The target is a beta-galactosidase from Gammaproteobacteria, possibly just one domain of the protein.

Target sequence: MRKKAELHEQYIDIQLLLNGEERILFGMAGTARQCEEFHHEDDYQLCSAIENEQAIILKPGMFAVFMPGEPHKPGCVVGEPSEIKKVVVKIKVDLMA

The site is a largely hydrophobic patch of strands, including L16, F63, V65 and the stretch from K85 to I91, bordered by loops and a short helix bearing L95 and M96. The binder, a 93-residue minibinder, meets it mainly through its second strand and first helix.

Starting design: GKRKKPITLTITYPDGKKKTYTIILIEDDDDFDDDDDFILLLIAIAAAIVLARGGIILDISATIDDDSVTVEVTFLRNGKIETMTITISKLNQ

Computed backbone of the complex, before any changes:
């Protein structure tokens, strides 16, 4: 079973890789498809597909920032599965006011 | 088993207002207490905040003290050059 994409409406999602390698699949806002019902209490939605899906490979010291509405599938392997060390930070957008 | 570590952030916005936040870091196996790790974290957070405000990062600098790490970000937003600082206290570990 393929990993589902996730997105948030109220939070910015930062994925900082400290050790190992991680492939993250993602798309622009508005490209999530086959989406489940939005979970307002926890601010997330899962979707089965991303149109025009793109990939980035995070290496140690790299980070990716996903804005509200941008679907992403973190935790995808690069070649053989290996241990990774990362930090995930979620920042509520009203922090910007 | 992952370790959870509360980290306190202080953000000074371009208008001089300060706000303090506590975040919980996960996946920290005692290796996330190096000054370089804190600098990377602050850069990532600063980038996210500047992007969310519609800004473009122009410069980032770091200051390392015995008990804190501070990152100052200079950015362009709405035709204006602004600065923001983010500080992590190492003593709240």
């Amino acid at each position: 079973m393929r990993k589902k994409a996730e997105l948030h409406e109220q939070y910015i999602d930062i994925q900082l890789l400290l050790n190992g390698e991680e492939r993250i699949l993602f798309g622009m806002a508005g490209t999530a498809r086959q989406c489940e019902e939005f979970h307002h209490e926890d601010d997330y939605q899962l979707c089965s597909a991303i149109e025009n899906e793109q990939a980035i490979i995070l290496k140690p010291g790299m980070f990716a920032v996903f804005m509200p509405g941008e679907p992403h599938k973190p935790g995808c392997v690069v070649g053989e599965p290996s241990e990774i060390k990362k930090v995930v930070v979620k920042i509520k957008v009203d922090l910007m006011a | 088993g992952k370790r959870k570590k509360p980290i306190t952030l202080t953000i000074t916005y371009p208008d001089g207002k300060k706000k303090t936040y506590t975040i919980i870091l996960i996946e920290d196996d005692d290796d996330f207490d190096d000054d370089d790790d804190f600098i990377l974290l602050l850069i990532a957070i600063a980038a996210a905040i500047v992007l969310a405000r519609g800004g473009i990062i122009l410069d980032i600098s770091a200051t390392i003290d015995d008990d804190s790490v501070t990152v100052e970000v200079t950015f362009l937003r709405n035709g204006k050059i602004e600065t923001m600082t983010i500080t992590i206290s190492k003593l709240n570990q």

All structures and binding outcomes here are computed, and none has been measured. Each trial mutates the running best, initially the starting design.

Trial 1. Does combining L25->K and E27->F in the binder's second strand with I45->L in its helix increase binding, decrease it or leave it unchanged?

Prediction: Greatly decreased. Binder L25 and I45 originally rest on target V87 and I91, while E27 grazes target K86. The variant has no reliable bound structure. Placing a charge against valine may be costly, but the three effects cannot be separated.

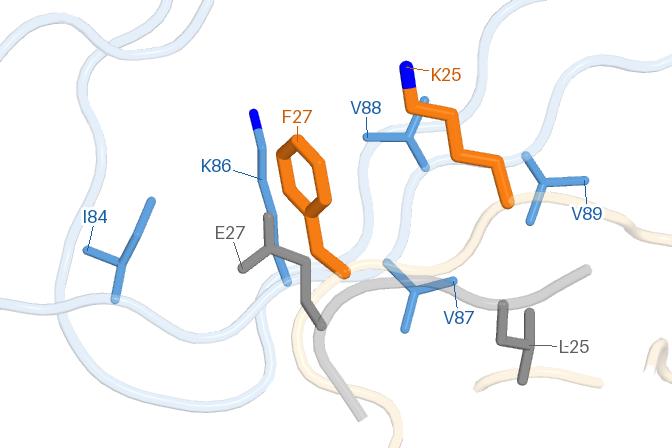
E27->F and L25->K, overlaid on the earlier design's pose near target K86, V87 and V89, with old side chains gray, new ones orange and target residues blue. The close-ups each come from a single predicted structure, whose polar contacts are dashed; the description keeps to bonds found in a majority of the models.

Trial 2. Is the helix variant A47->K worth synthesizing for tighter binding?

Prediction: Probably not; binding looks unchanged. Like alanine, the lysine lies against target F63, presumably using its hydrocarbon stem. The binder's strands gain contacts with target L95, I91 and K90, while its helix loses some with F63 and I14.

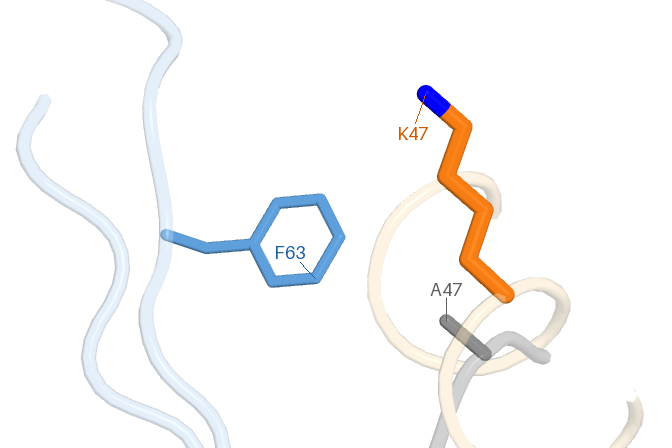
A47->K beside target F63.

Trial 3. True or false: Y21->M, in the second strand, would boost affinity.

Prediction: True, affinity goes up. Tyrosine contacts target L95, whereas methionine reaches both L95 and I91, and binder I45 picks up target V89. A flexible, nonpolar chain may fit between these aliphatic residues better than a rigid ring. This variant becomes the running best.

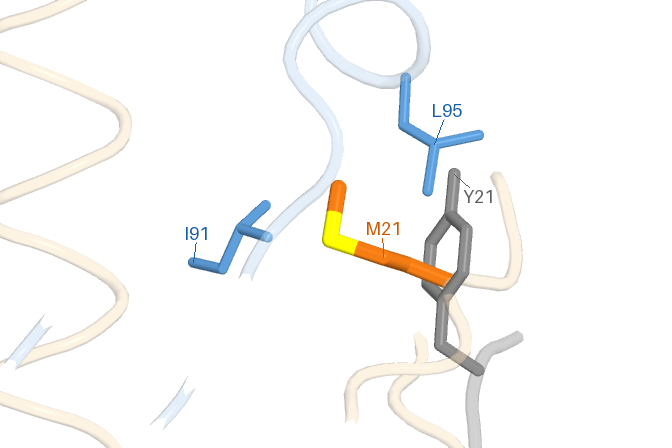
Y21->M with target I91 and L95.

Trial 4. What does I23->L, further along that strand, do to binding?

Prediction: It leaves binding about the same. Leucine keeps isoleucine's contact with target V89 and adds I91, but binder I45 loses V89. The swap seems merely to redistribute hydrophobic packing, and I23 stays.

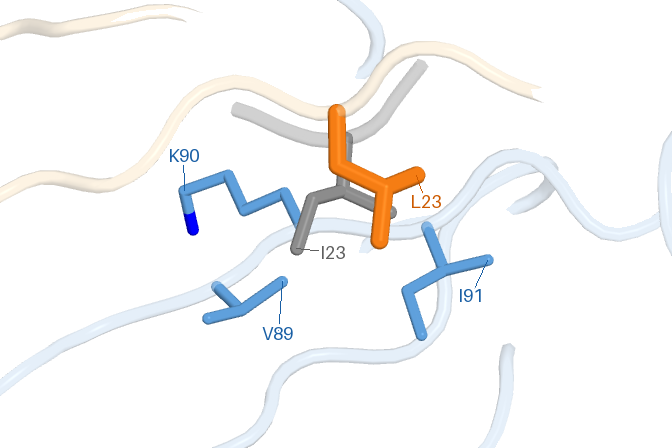
I23->L with target V89, K90 and I91.

Trial 5. What verdict would you give L25->Y in the second strand?

Prediction: Neutral; binding is flat. Tyrosine covers target V87 and V89 just as leucine does, so a ring apparently fits here. Binder L41 gains target L16, but contacts made by binder I23, I26 and I43 fall away. L25 is retained.

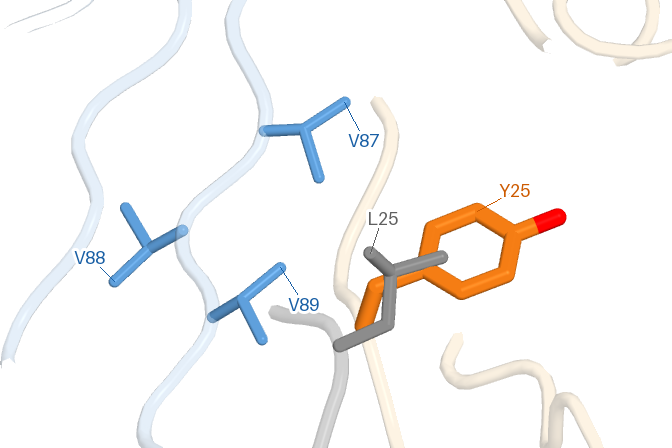
L25->Y with target V87, V88 and V89.

Trial 6. Would one anticipate weaker binding than the running best from strand mutations Y13->V and I24->F together with helix mutation I49->W?

Prediction: Yes, weaker binding is anticipated. Binder position 13 gives up a light touch on target L95, and position 24 loses its backbone hydrogen bond to target K90. Tryptophan still meets target M96, as isoleucine does. Its bulk might disturb the neighbouring strand, though no mutation can be blamed individually.

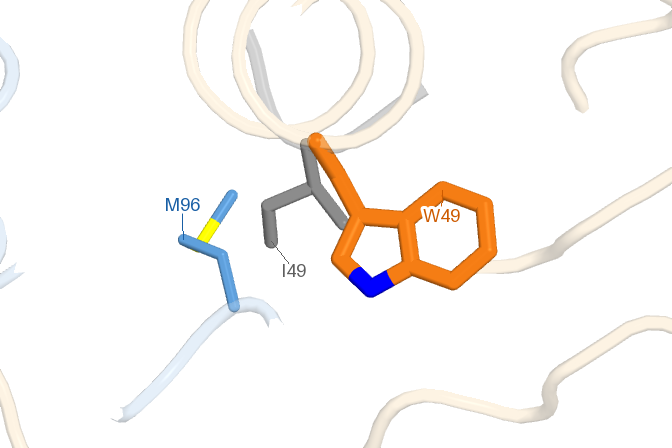
I49->W beside target M96.

Trial 7. Classify the effect on binding of I26->K in the second strand plus A44->E and A52->K in the helix.

Prediction: Greatly decreased. In the running best, I26 pairs with the backbone of target V88 and touches its side chain, while A44 and A52 sit against target F63 and M96. The variant cannot be placed with confidence. Three new charges on nonpolar surfaces plausibly cost too much in lost hydration.

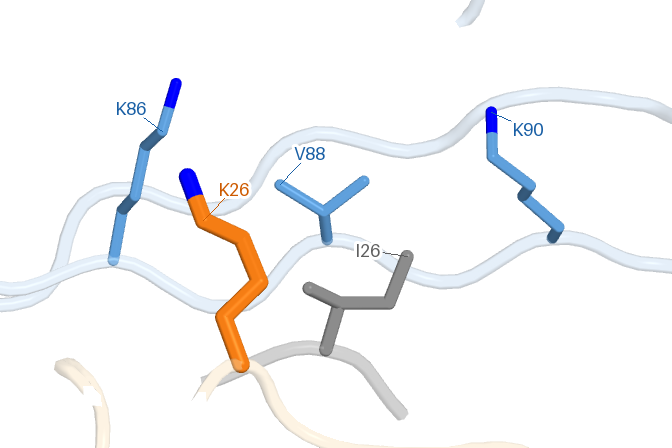
I26->K with target K86, V88 and K90.

Trial 8. If the goal is tighter binding, is the strand variant I24->M worth making?

Prediction: Probably not; binding looks similar. The backbone hydrogen bond to target K90 disappears, and methionine only brushes V88. Binder I26 and I45 also lose packing on target V88 and V89. These losses carry no clear penalty, suggesting that the K90 bond is dispensable.

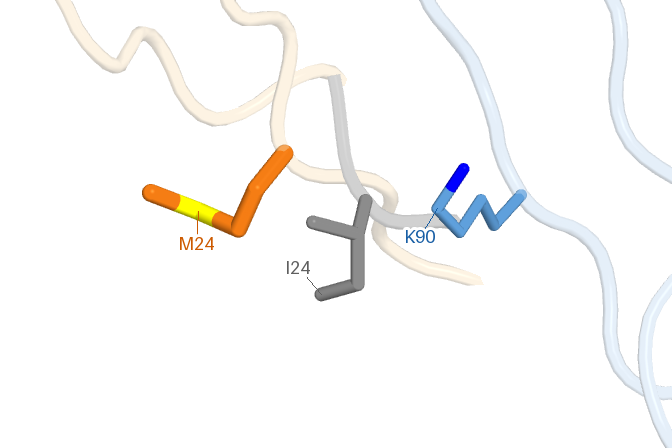
I24->M beside target K90.

Trial 9. True or false: strand mutation L25->H, loop mutation D31->Y and helix mutation A44->Q would together raise affinity.

Prediction: False; affinity falls sharply. Beforehand, L25 covers target V87 and V89, D31 makes a backbone hydrogen bond with target K85, and A44 faces target F63. Afterwards, no dependable complex emerges. As in trial 7, a larger polar residue replaces A44, which hints at a tight nonpolar spot without proving it.

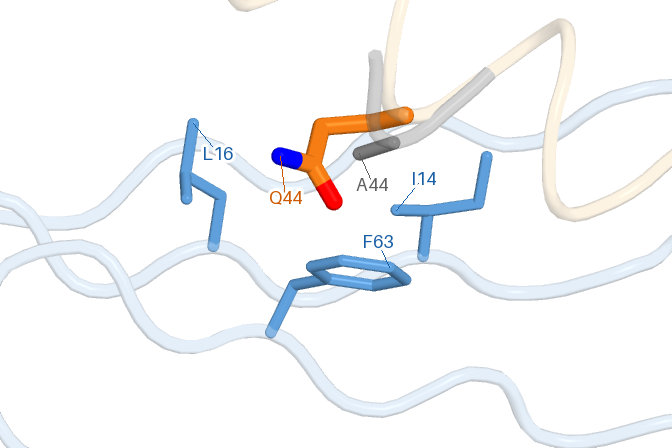
A44->Q with target I14, L16 and F63.

Trial 10. Explain what L51->K, in the helix, does to binding.

Prediction: It enhances binding. Leucine has no consistent partner, whereas lysine lies along target M67, and binder I23 gains target I91. Later models also show K51 hydrogen-bonding to the backbone of target V65 and forming a salt bridge with E70. A greasy stem with a charged tip seems well matched to this edge of the site. K51 joins M21 in the running best.

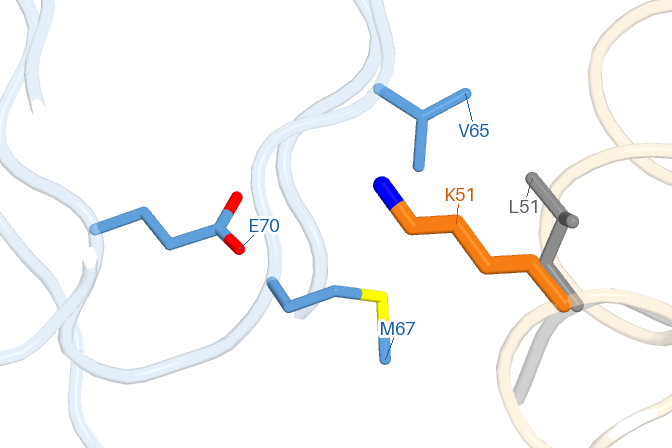
L51->K with target V65, M67 and E70.

Trial 11. How would you judge A47->M in the helix?

Prediction: Unfavourable; binding goes down. Methionine keeps alanine's contact with target F63. Binder D37 gains target L18, while binder I23 loses I91. Since the long lysine is tolerated here in trial 2, size alone is no explanation, and the contacts leave the drop unclear.

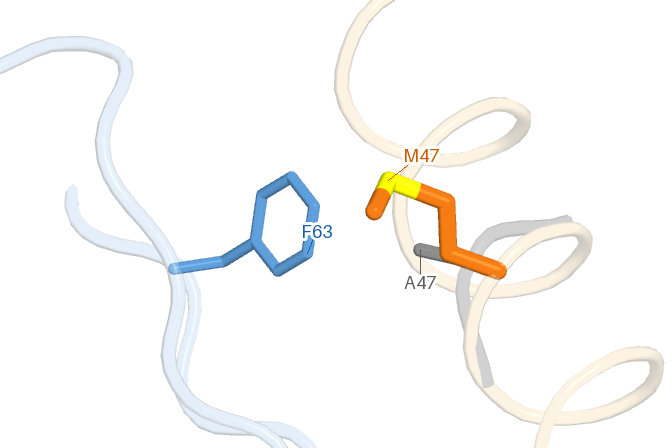
A47->M beside target F63.

Trial 12. Would one expect E27->Y in the second strand, with L41->I and I49->A in the helix, to bind less well than the running best?

Prediction: No; better binding is expected. Tyrosine grazes target K86, as glutamate does, and also V87. Position 41 goes from brushing target L16 and V89 to resting firmly on L16, and alanine retains target M96. Binder I11, L25 and A48 gain target M96, V89 and I12, respectively, although I23 loses V89, and I24 and I26 lose K90. A smaller residue at 49 may let the surfaces settle closer, but the credit belongs to the set. All three are carried forward.

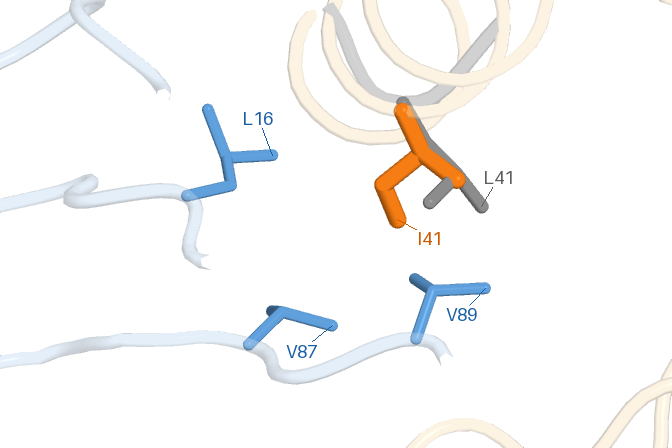
L41->I with target L16, V87 and V89.

Trial 13. Is binding increased, decreased or unchanged by D34->S in the binder's loop?

Prediction: Essentially unchanged. Neither residue holds a lasting contact with the target, which probably makes this charge expendable. Binder D37 loses its salt bridge to target K85 and I41 slips off L16, without evident cost. D34 stays.

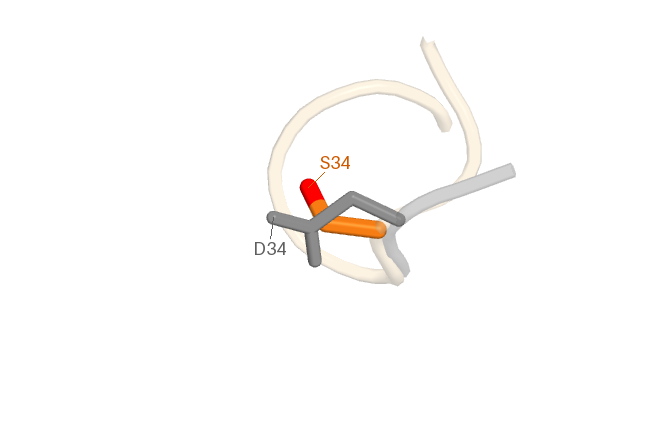
D34->S, with no target residue near enough to draw.

Trial 14. Would the loop variant D31->N be worth synthesizing to tighten binding?

Prediction: Probably not; binding looks level. Aspartate only skims target K85, while asparagine makes a backbone hydrogen bond with it, and binder I41 loses target L16. The negative charge at 31 appears to contribute little.

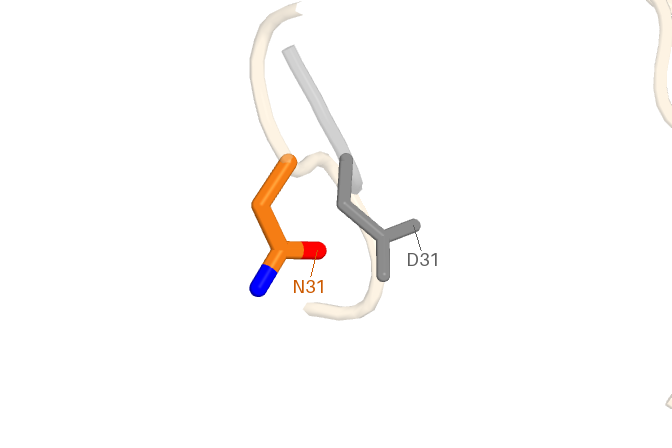
D31->N, with no target residue close enough to be shown.

Trial 15. True or false: K51->R in the helix would boost affinity.

Prediction: False; affinity stays level. Arginine reproduces lysine's hydrogen bond to the target V65 backbone, its packing on M67 and its salt bridge to E70. Either long, positive side chain seems to serve, and K51 remains.

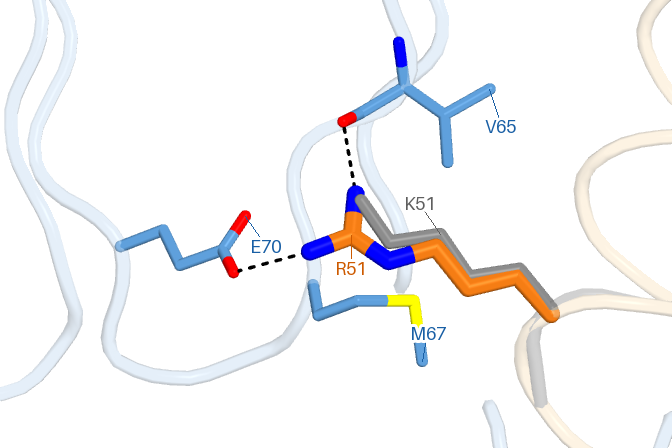
K51->R with target V65, M67 and E70.

Trial 16. What does I26->Q, in the second strand, do to binding?

Prediction: It leaves binding about the same. Glutamine loses the side-chain packing on target V88 but preserves the backbone hydrogen bond, which may be what matters here. Binder D29 takes over from D37 in the salt bridge to target K85. I26 is kept.

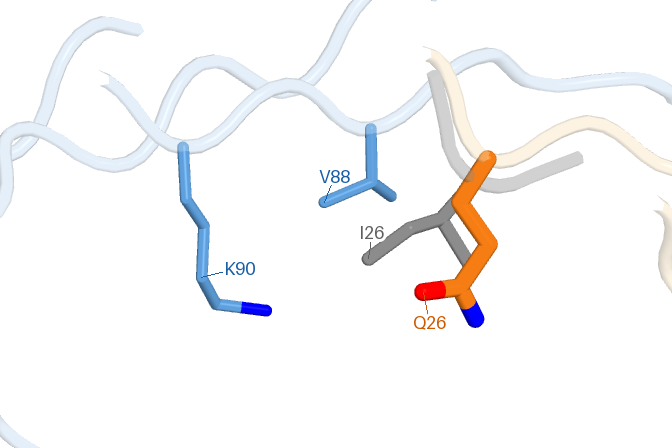
I26->Q with target V88 and K90.

The best design overall comes from trial 12 and carries Y21->M, E27->Y, L41->I, I49->A and L51->K. It is predicted to bind far better than the starting design, with a confidently modelled interface.

Final design: GKRKKPITLTITYPDGKKKTMTIILIYDDDDFDDDDDFILILIAIAAAAVKARGGIILDISATIDDDSVTVEVTFLRNGKIETMTITISKLNQ

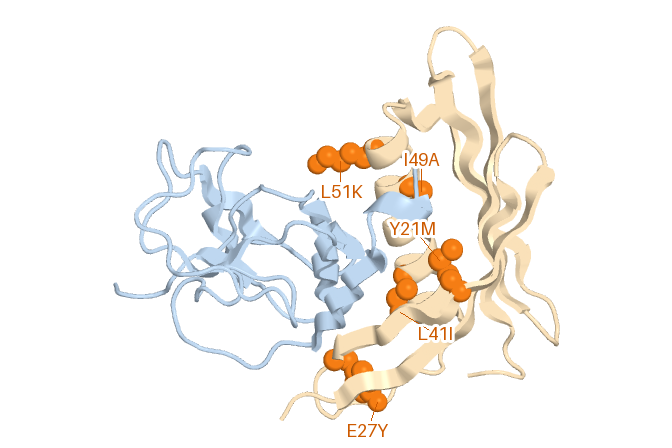
The whole final complex, with the target pale blue, the binder pale orange and side chains that differ from the start as orange spheres.

The predictions favor a nonpolar binder face with charges at its rim. On the second strand, that means flexible M21 by target L95 and M96, isoleucine or leucine at 23 by target I91, and leucine or tyrosine at 25 over target V87 and V89. Position 26 pairs with the target V88 backbone and accepts glutamine.

On the helix, the models favor aliphatic residues at 40, 41 and 45 against target L16 and I91, and alanines at 44, 48, 49 and 52 against target F63, V65 and M96, though these are not tested singly. The clearest polar gain is a long, positive residue at 51, reaching target M67 and E70. Removing a single loop charge at 31 or 34 changes little.

Avoid methionine at 47. Be wary also of lysine or histidine at 25, charged or polar residues at 44 and 52, and tryptophan at 49, each of which appears only in combinations predicted to weaken binding.